Client: The target is a CHAD domain-containing protein from Bradyrhizobium: MLTSARYDQLIATLNRWLAKGPWLKHDQQLRSEPIDVYSQAILGDWRTEIWQKGQRLRTLRRKQLHRLRIRCKRYRYMLAALQSLQVSIPPHDLAFGEIATRAHRALGDLRDLDRLRKTAQRLPPHYRKSKRKLLGQADQAFQRAPEALRRTAPVEPSRRHR

The starting minibinder is: DDDDDEDEREDVLELARPFIQLMEYVWQNEKNSPYSEEFAEVIAAPVVEFLEDVLEDDPDDDDEEIEEIIIELFEEA

A model of the two together, with the target as the first chain:
């Protein structure tokens, strides 16, 4: 949790960076587009990556599962930010947000289980069964993807996002 | 398997870049507006919360250390 003084310093740093950040020059093309076009491109790219990894969830190693969890969380935070800005969000992005939320919850529970294993000198009772169940919950989140998401599966992103 | 290569602490700036680009977009459209403080709260807070969550995967970090890492990241950029 940020303290008030540290929060003020962070905000001042972010504002200064926004005004003069060097990487902004490399992305000027994106800055000229309407915010809903920009946001839809970002969400689409993330949706594609998350969906593809979710389809092979059981082959992912622990580090890859961790990254997938972070990607699901990032998708949710972007949706929250866009909603706070009152940016129009297409229904398929909101629907995928629910998938990301369920997957993030199951992958988070898996991380918590692995933390308990690390603090114990032995595998907890039923560890492998619990791990398999939690992976199954994450997999179910991706198996429940609406057919609309498949029909609107990402068109290759525009050139300005590649 | 608990390999701690550089991939464990994914590049925080690259994770934050789309939020930073969103913040810049809003800033360019709102900087002459009375919403400057609200912009910071609406946009920066989710970015900070996301980055805190990513960095908190290390169980030994505390909030003040995490804040300093985030501030230094944006100062270097």
């Amino acid at each position: 949790m940020l303290t008030s003084a540290r929060y003020d310093q962070l905000i001042a740093t972010l504002n200064r960076w926004l005004a003069k950040g060097p990487w902004l020059k490399h992305d000027q093309q994106l800055r000229s587009e309407p915010i809903d076009v920009y946001s839809q491109a970002i969400l689409g790219d993330w949706r594609t990556e998350i969906w593809q990894k979710g389809q092979r969830l059981r082959t992912l190693r622990r580090k890859q599962l961790h990254r997938l969890r972070i990607r699901c969380k990032r998708y949710r935070y972007m949706l929250a930010a866009l909603q706070s800005l009152q940016v129009s969000i297409p229904p398929h992005d909101l629907a995928f947000g629910e998938i990301a939320t369920r997957a993030h919850r199951a992958l988070g529970d898996l991380r918590d289980l692995d933390r308990l294993r690390k603090t114990a000198q032995r595998l907890p009772p039923h560890y492998r069964k619990s791990k398999r169940k939690l992976l199954g919950q994450a997999d179910q989140a991706f198996q429940r993807a609406p057919e609309a998401l498949r029909r609107t599966a990402p068109v290759e992103p525009s050139r300005r996002h590649r | 398997d608990d390999d701690d290569d550089e991939d464990e602490r994914e590049d925080v700036l690259e994770l934050a870049r789309p939020f930073i680009q969103l913040m810049e977009y809003v800033w360019q459209n709102e900087k002459n507006s009375p919403y400057s403080e609200e912009f910071a709260e609406v946009i920066a807070a989710p970015v900070v919360e996301f980055l805190e969550d990513v960095l908190e995967d290390d169980p030994d970090d505390d909030d003040e250390e995490i804040e300093e890492i985030i501030i230094e990241l944006f100062e270097e950029a």

Consultant: Every structure and outcome here comes from prediction rather than measurement, so real binding may differ.

Client: What does W27→Y/I71→W do to the starting binder?

Consultant: Predicted affinity is about the same, so the start remains the incumbent. In the binder's first helix, W27 only grazes target L18, while Y27 rests against target L24 in a shifted pose. Position 71, in the third helix, has no lasting target contact with either side chain.

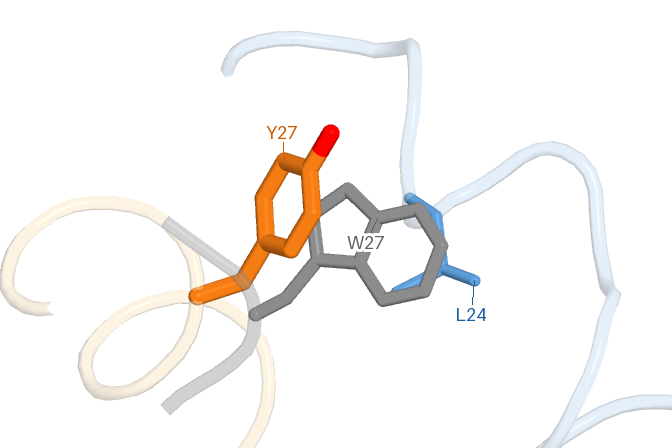
W27→Y near target L24, with the old binder overlaid on the new pose and, as in all close-ups, the old side chain gray, the new orange and target residues blue. Each close-up shows one of several predicted models, with close polar atoms joined by dashes; the text goes by what most predictions agree on, which may be fewer bonds.

Client: How about F19→I/A77→S?

Consultant: That is a predicted loss. In the incumbent, first-helix F19 lies against target R74, Y77 and M78, and the binder's last residue, A77, meets target W17. The mutant cannot be placed reliably. Isoleucine may fill that patch less well than a flat ring, but the polar serine could also contribute.

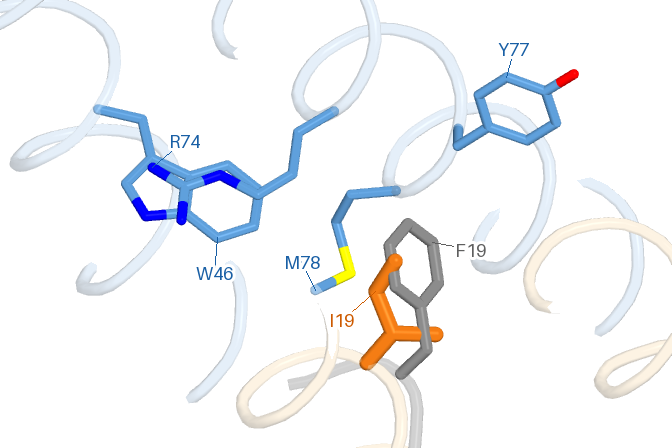
F19→I with target W46, R74, Y77 and M78.

Client: And D3→N/Y25→F?

Consultant: The predicted effect is neutral, and the incumbent stays. First-helix Y25 hydrogen-bonds to the backbone of target E33 and I35. Phenylalanine lacks the hydroxyl and loses those bonds, but in a shifted pose it keeps touching both residues and adds target L30 and Y38, which may compensate. Position 3, in the N-terminal tail, stays clear of the target.

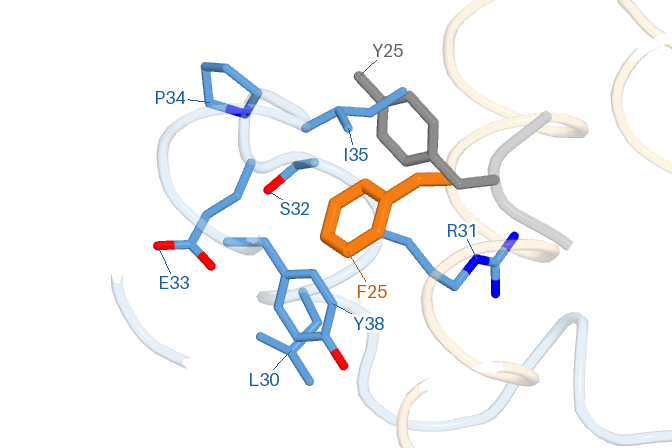
Y25→F with target L30 through I35 and Y38.

Client: What happens with E24→Q/E49→G?

Consultant: It is predicted to improve binding and becomes the incumbent. First-helix E24 trades a salt bridge with target R31 for glutamine's contact with target W17 and W23, where a neutral amide plausibly suits the aromatic rings better than a charge. In the second helix, glycine gives up most of E49's contact with target Y77, perhaps easing a tight fit. Neither mutation can be credited separately.

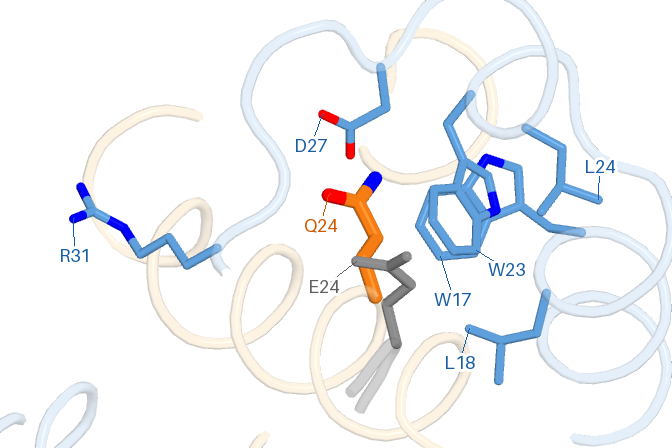
E24→Q with target W17, L18, W23, L24, D27 and R31.

Client: What about P18→R/Q24→S/P34→V?

Consultant: The result is a large predicted loss, with no dependable model of the complex. In the first helix, P18 normally sits against target W46, and Q24 against the target's W17 and W23; loop residue P34 has no regular partner. Arginine may be too long and charged for its spot, or serine too short to reach the tryptophans.

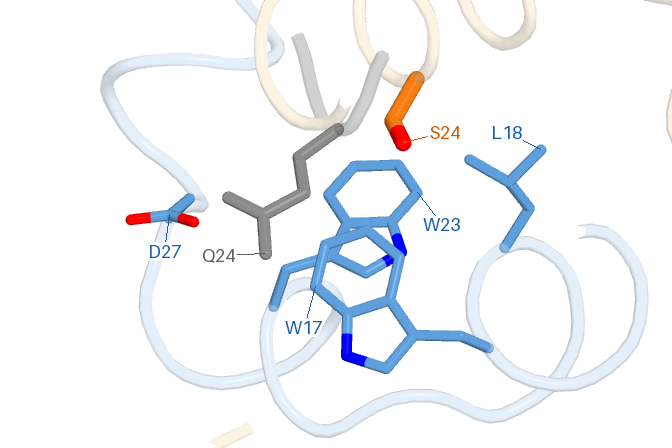
Q24→S with target W17, L18, W23 and D27.

Client: How does Q28→E fare?

Consultant: It underperforms in silico. Late in the first helix, Q28 lies against target L30, whereas glutamate turns to target R31 and forms a salt bridge. Binder L22 also loses contact with target Y38. An exposed ion pair pays a price in displaced water, and this one apparently fails to make up for the lost packing.

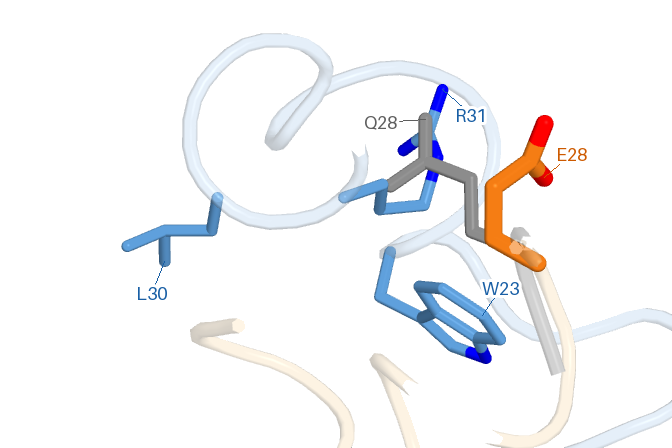
Q28→E with target W23, L30 and R31.

Client: What is the outcome for L15→K/I70→V?

Consultant: Predicted affinity is lower, and the binder's placement becomes uncertain. First-helix L15 normally touches the target's I70 and hydrogen-bonds through its backbone to target R74. The binder's own I70, in the third helix, meets target L10. Lysine would bring positive charge to an arginine-rich surface, and valine shortens a hydrophobic side chain; either could hurt.

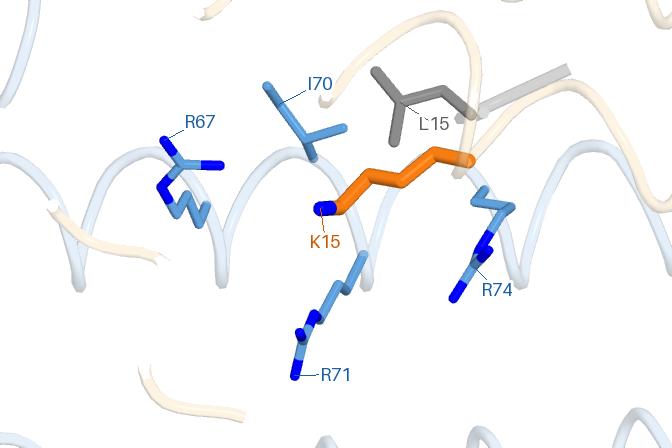
L15→K with target R67, I70, R71 and R74.

Client: And D7→E/Q24→W?

Consultant: The predicted effect is negative. Tail residue D7 only brushes target K63, and glutamate finds no stable partner. Tryptophan at 24 keeps target W23 and reaches R31 but leaves W17, while binder L22 and Y25 lose their packing against target Y38. The bulky ring may disturb its neighbours, though the tail mutation clouds that reading.

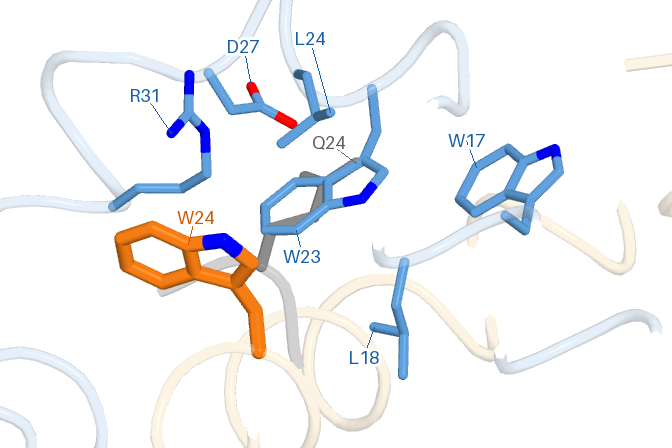
Q24→W with target W17, L18, W23, L24, D27 and R31.

Client: What does F19→T/Q28→N do?

Consultant: It is predicted to impair binding severely, leaving no trustworthy arrangement of the pair. Threonine removes the ring that covers target R74, Y77 and M78, and asparagine shortens the side chain beside target L30. Both this and the isoleucine mutant suggest that position 19 needs its large aromatic group, although each carries a second mutation.

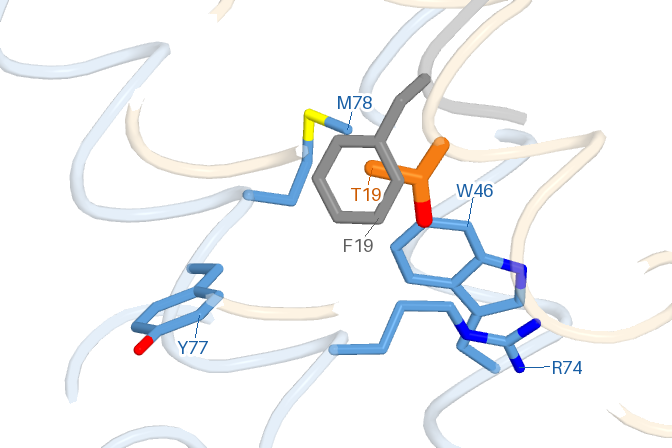
F19→T with target W46, R74, Y77 and M78.

Client: How about P46→Y/I70→W/A77→W?

Consultant: This mutant underperforms the incumbent in silico. Second-helix Y46 extends proline's contact with target A81 to target Y77 and A80. Binder W70 adds target L14 to L10, and binder W77 still meets target W17. However, binder L15 and Y25 lose hydrogen bonds to target R74 and I35, respectively. The extra bulk may push the first helix out of position.

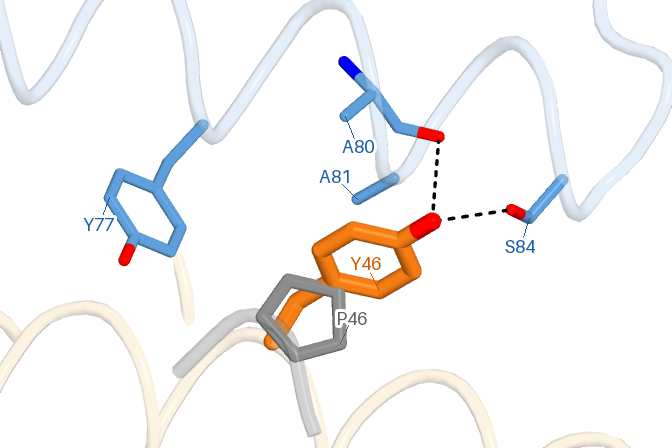
P46→Y with target Y77, A80, A81 and S84.

Client: What about E10→T/G49→L/F50→W?

Consultant: Predicted affinity is far lower, and the complex cannot be modelled with confidence. First-helix E10 normally forms a salt bridge with target R71, which threonine cannot do. In the second helix, G49 lies near target Y77, and F50 fits against target I70, K73, R74 and Y77. Enlarging both may cause crowding, but that cannot be separated from the lost charge.

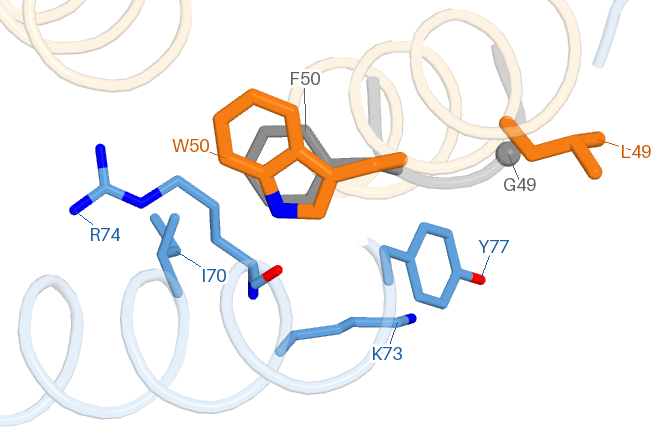
F50→W and G49→L with target I70, K73, R74 and Y77.

Client: And D5→N/E8→N?

Consultant: There is essentially no predicted change, so the incumbent stands. These tail residues only skim the target, D5 at K63 and E8 at H66. Afterwards, N5 has no consistent contact and N8 just grazes target K63. Their charges seem to contribute little while the tail is so loosely engaged.

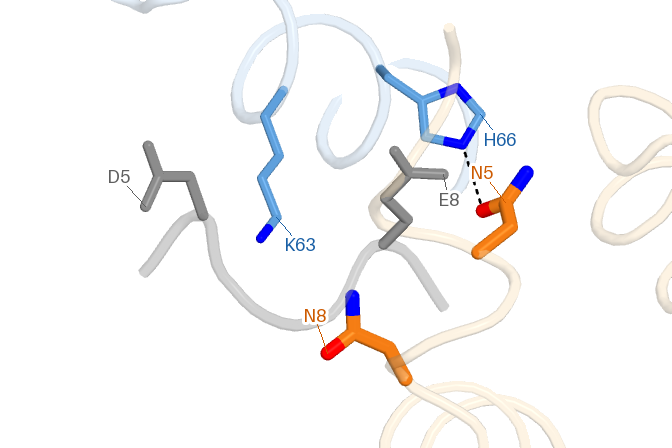
E8→N and D5→N near target K63 and H66, with the old binder overlaid on the new pose.

Client: What happens with D7→L?

Consultant: It gives a predicted gain and is the new incumbent. Where aspartate hardly reaches target K63, leucine settles against target H66 and I70. Binder D5 now engages target H66 too, and forms a salt bridge with target R111, which binder D57 gives up. As the only mutation, leucine earns the credit, probably by providing a hydrophobic anchor for the acidic tail.

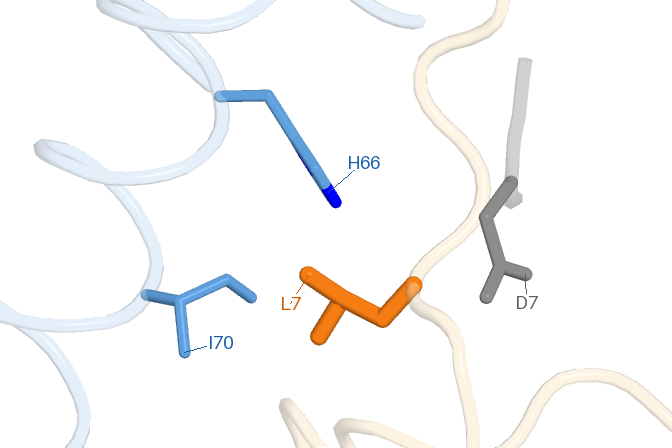
D7→L with target H66 and I70, with the old binder overlaid on the new pose.

Client: How does D5→S/E67→H compare?

Consultant: The predicted effect is negative. Serine retains the contacts with target H66 but loses the salt bridge to R111. In the third helix, histidine keeps target L10 and reaches R6, but drops E67's hydrogen bond to target T13. The charge at 5, dispensable earlier, may matter now that the tail is anchored, though the histidine could equally be responsible.

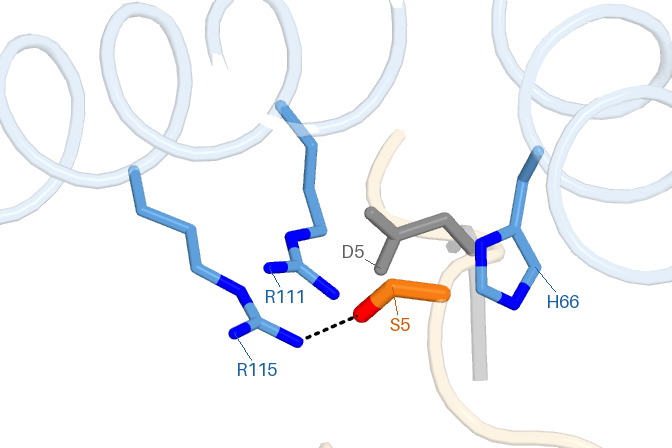
D5→S with target H66, R111 and R115.

Client: What about D2→E/E37→R?

Consultant: This one outperforms the incumbent in silico and replaces it. Tail position 2 has no persistent target contact before or after, and second-helix position 37 loses its faint contact with target N15. Elsewhere, binder M23 regains target L18, and Y25 recovers its hydrogen bond to the backbone of target I35. The mutated residues' own contacts do not explain the gain.

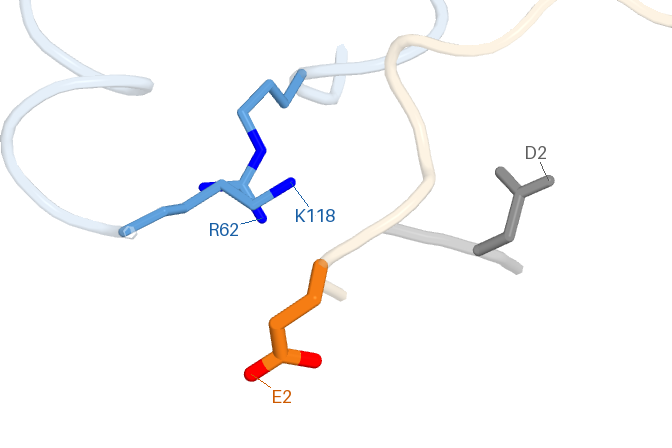
D2→E with target R62 and K118, with the old binder overlaid on the new pose.

Client: And E14→Q/P59→W/F74→L?

Consultant: Predicted affinity is higher, making this the incumbent. First-helix position 14 remains marginal near target R74, and second-helix position 59 stays off the target. In the third helix, leucine keeps F74's contacts with target L14 and W17, gives up L18 and W23, and adds a backbone hydrogen bond to W17. Binder D3 and D5 gain salt bridges to target K118 and R62, respectively, while D57 loses some of its own. The smaller leucine may sit better, but no mutant isolates it.

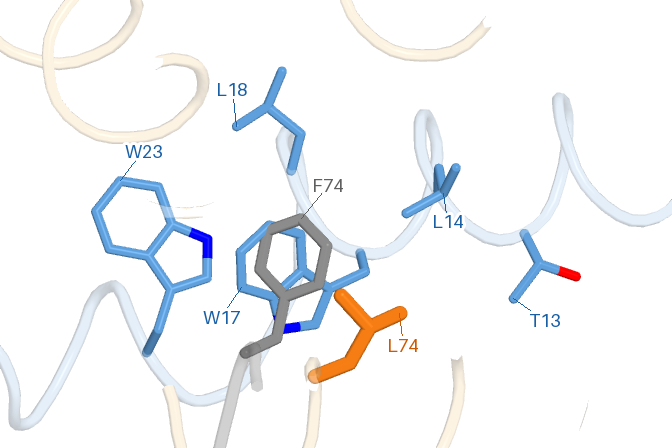
F74→L with target T13, L14, W17, L18 and W23.

Client: What does Y25→F/A40→W do?

Consultant: It brings a large predicted loss. F25 again lacks the hydrogen bonds to the backbone of target E33 and I35. Second-helix A40 scarcely reaches target L18 and L85, whereas tryptophan presses against target I11 and L14. The tail's salt bridges to target K118 and R62 disappear. Since Y25→F is tolerated in the earlier mutant, the bulky tryptophan is the likelier cause, though the background has changed too.

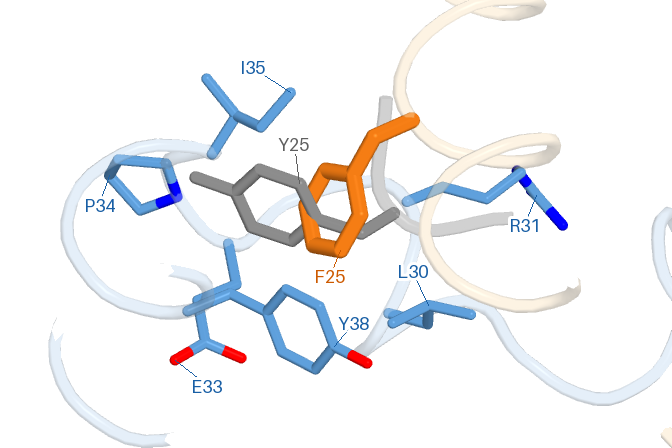
Y25→F with target L30, R31, E33, P34, I35 and Y38.

Client: How about W27→Y/V54→I?

Consultant: Predicted affinity is much the same, and the incumbent is kept. Tyrosine preserves W27's contacts with target L18, A19 and W23, so either ring seems adequate. Second-helix I54 meets target I70 more fully than valine does, but binder L7 loses target H66 and D3 loses its packing against target K118, perhaps cancelling any benefit.

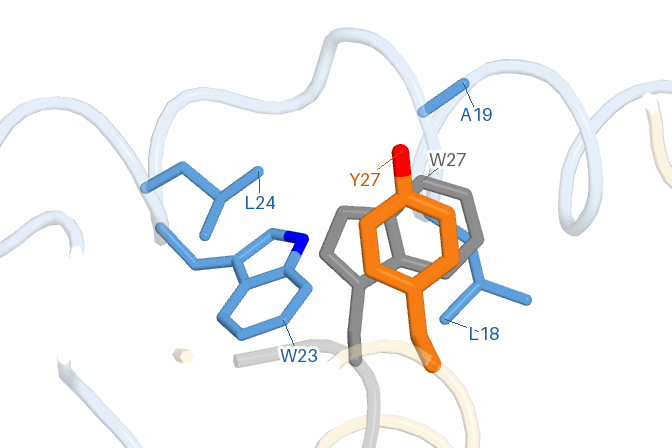
W27→Y with target L18, A19, W23 and L24.

Client: Which design is best overall?

Consultant: The incumbent carrying D2→E/D7→L/E14→Q/E24→Q/E37→R/E49→G/P59→W/F74→L. It far outperforms the start in silico, and its interface is predicted with confidence.

Its sequence is: DEDDDELEREDVLQLARPFIQLMQYVWQNEKNSPYSREFAEVIAAPVVGFLEDVLEDDWDDDDEEIEEIIIELLEEA

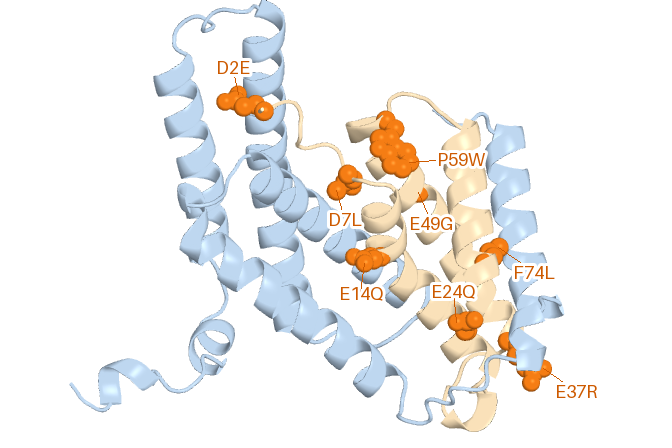
The final complex, with the target pale blue, the binder pale orange and side chains that differ from the start as orange spheres.

Client: So what does this target want from a binder?

Consultant: The predictions favor a closely fitted hydrophobic core. Binder F19 and F50 supply aromatic rings around target R74 and Y77, supported by leucine at 15, compact prolines at 18 and 46, and glycine at 49. Binder I70 and L74 cover the target's L10, L14 and W17 patch. Near target W23, the preferred choices are glutamine at 24 and 28 and an aromatic ring at 27, while binder Y25 holds the target's E33 and I35.

On the basic face, the predictions favor leucine at 7 against target H66 and I70, with acids nearby: binder D3, D5, D53 and D57 pair with target lysines and arginines.

They disfavor glutamate at 28, despite its salt bridge. With less certainty, since these mutations come in combinations, they also argue against shrinking F19, putting positive charge at 15 or 18, and adding bulk at 24, 40, 46, 49 or 50.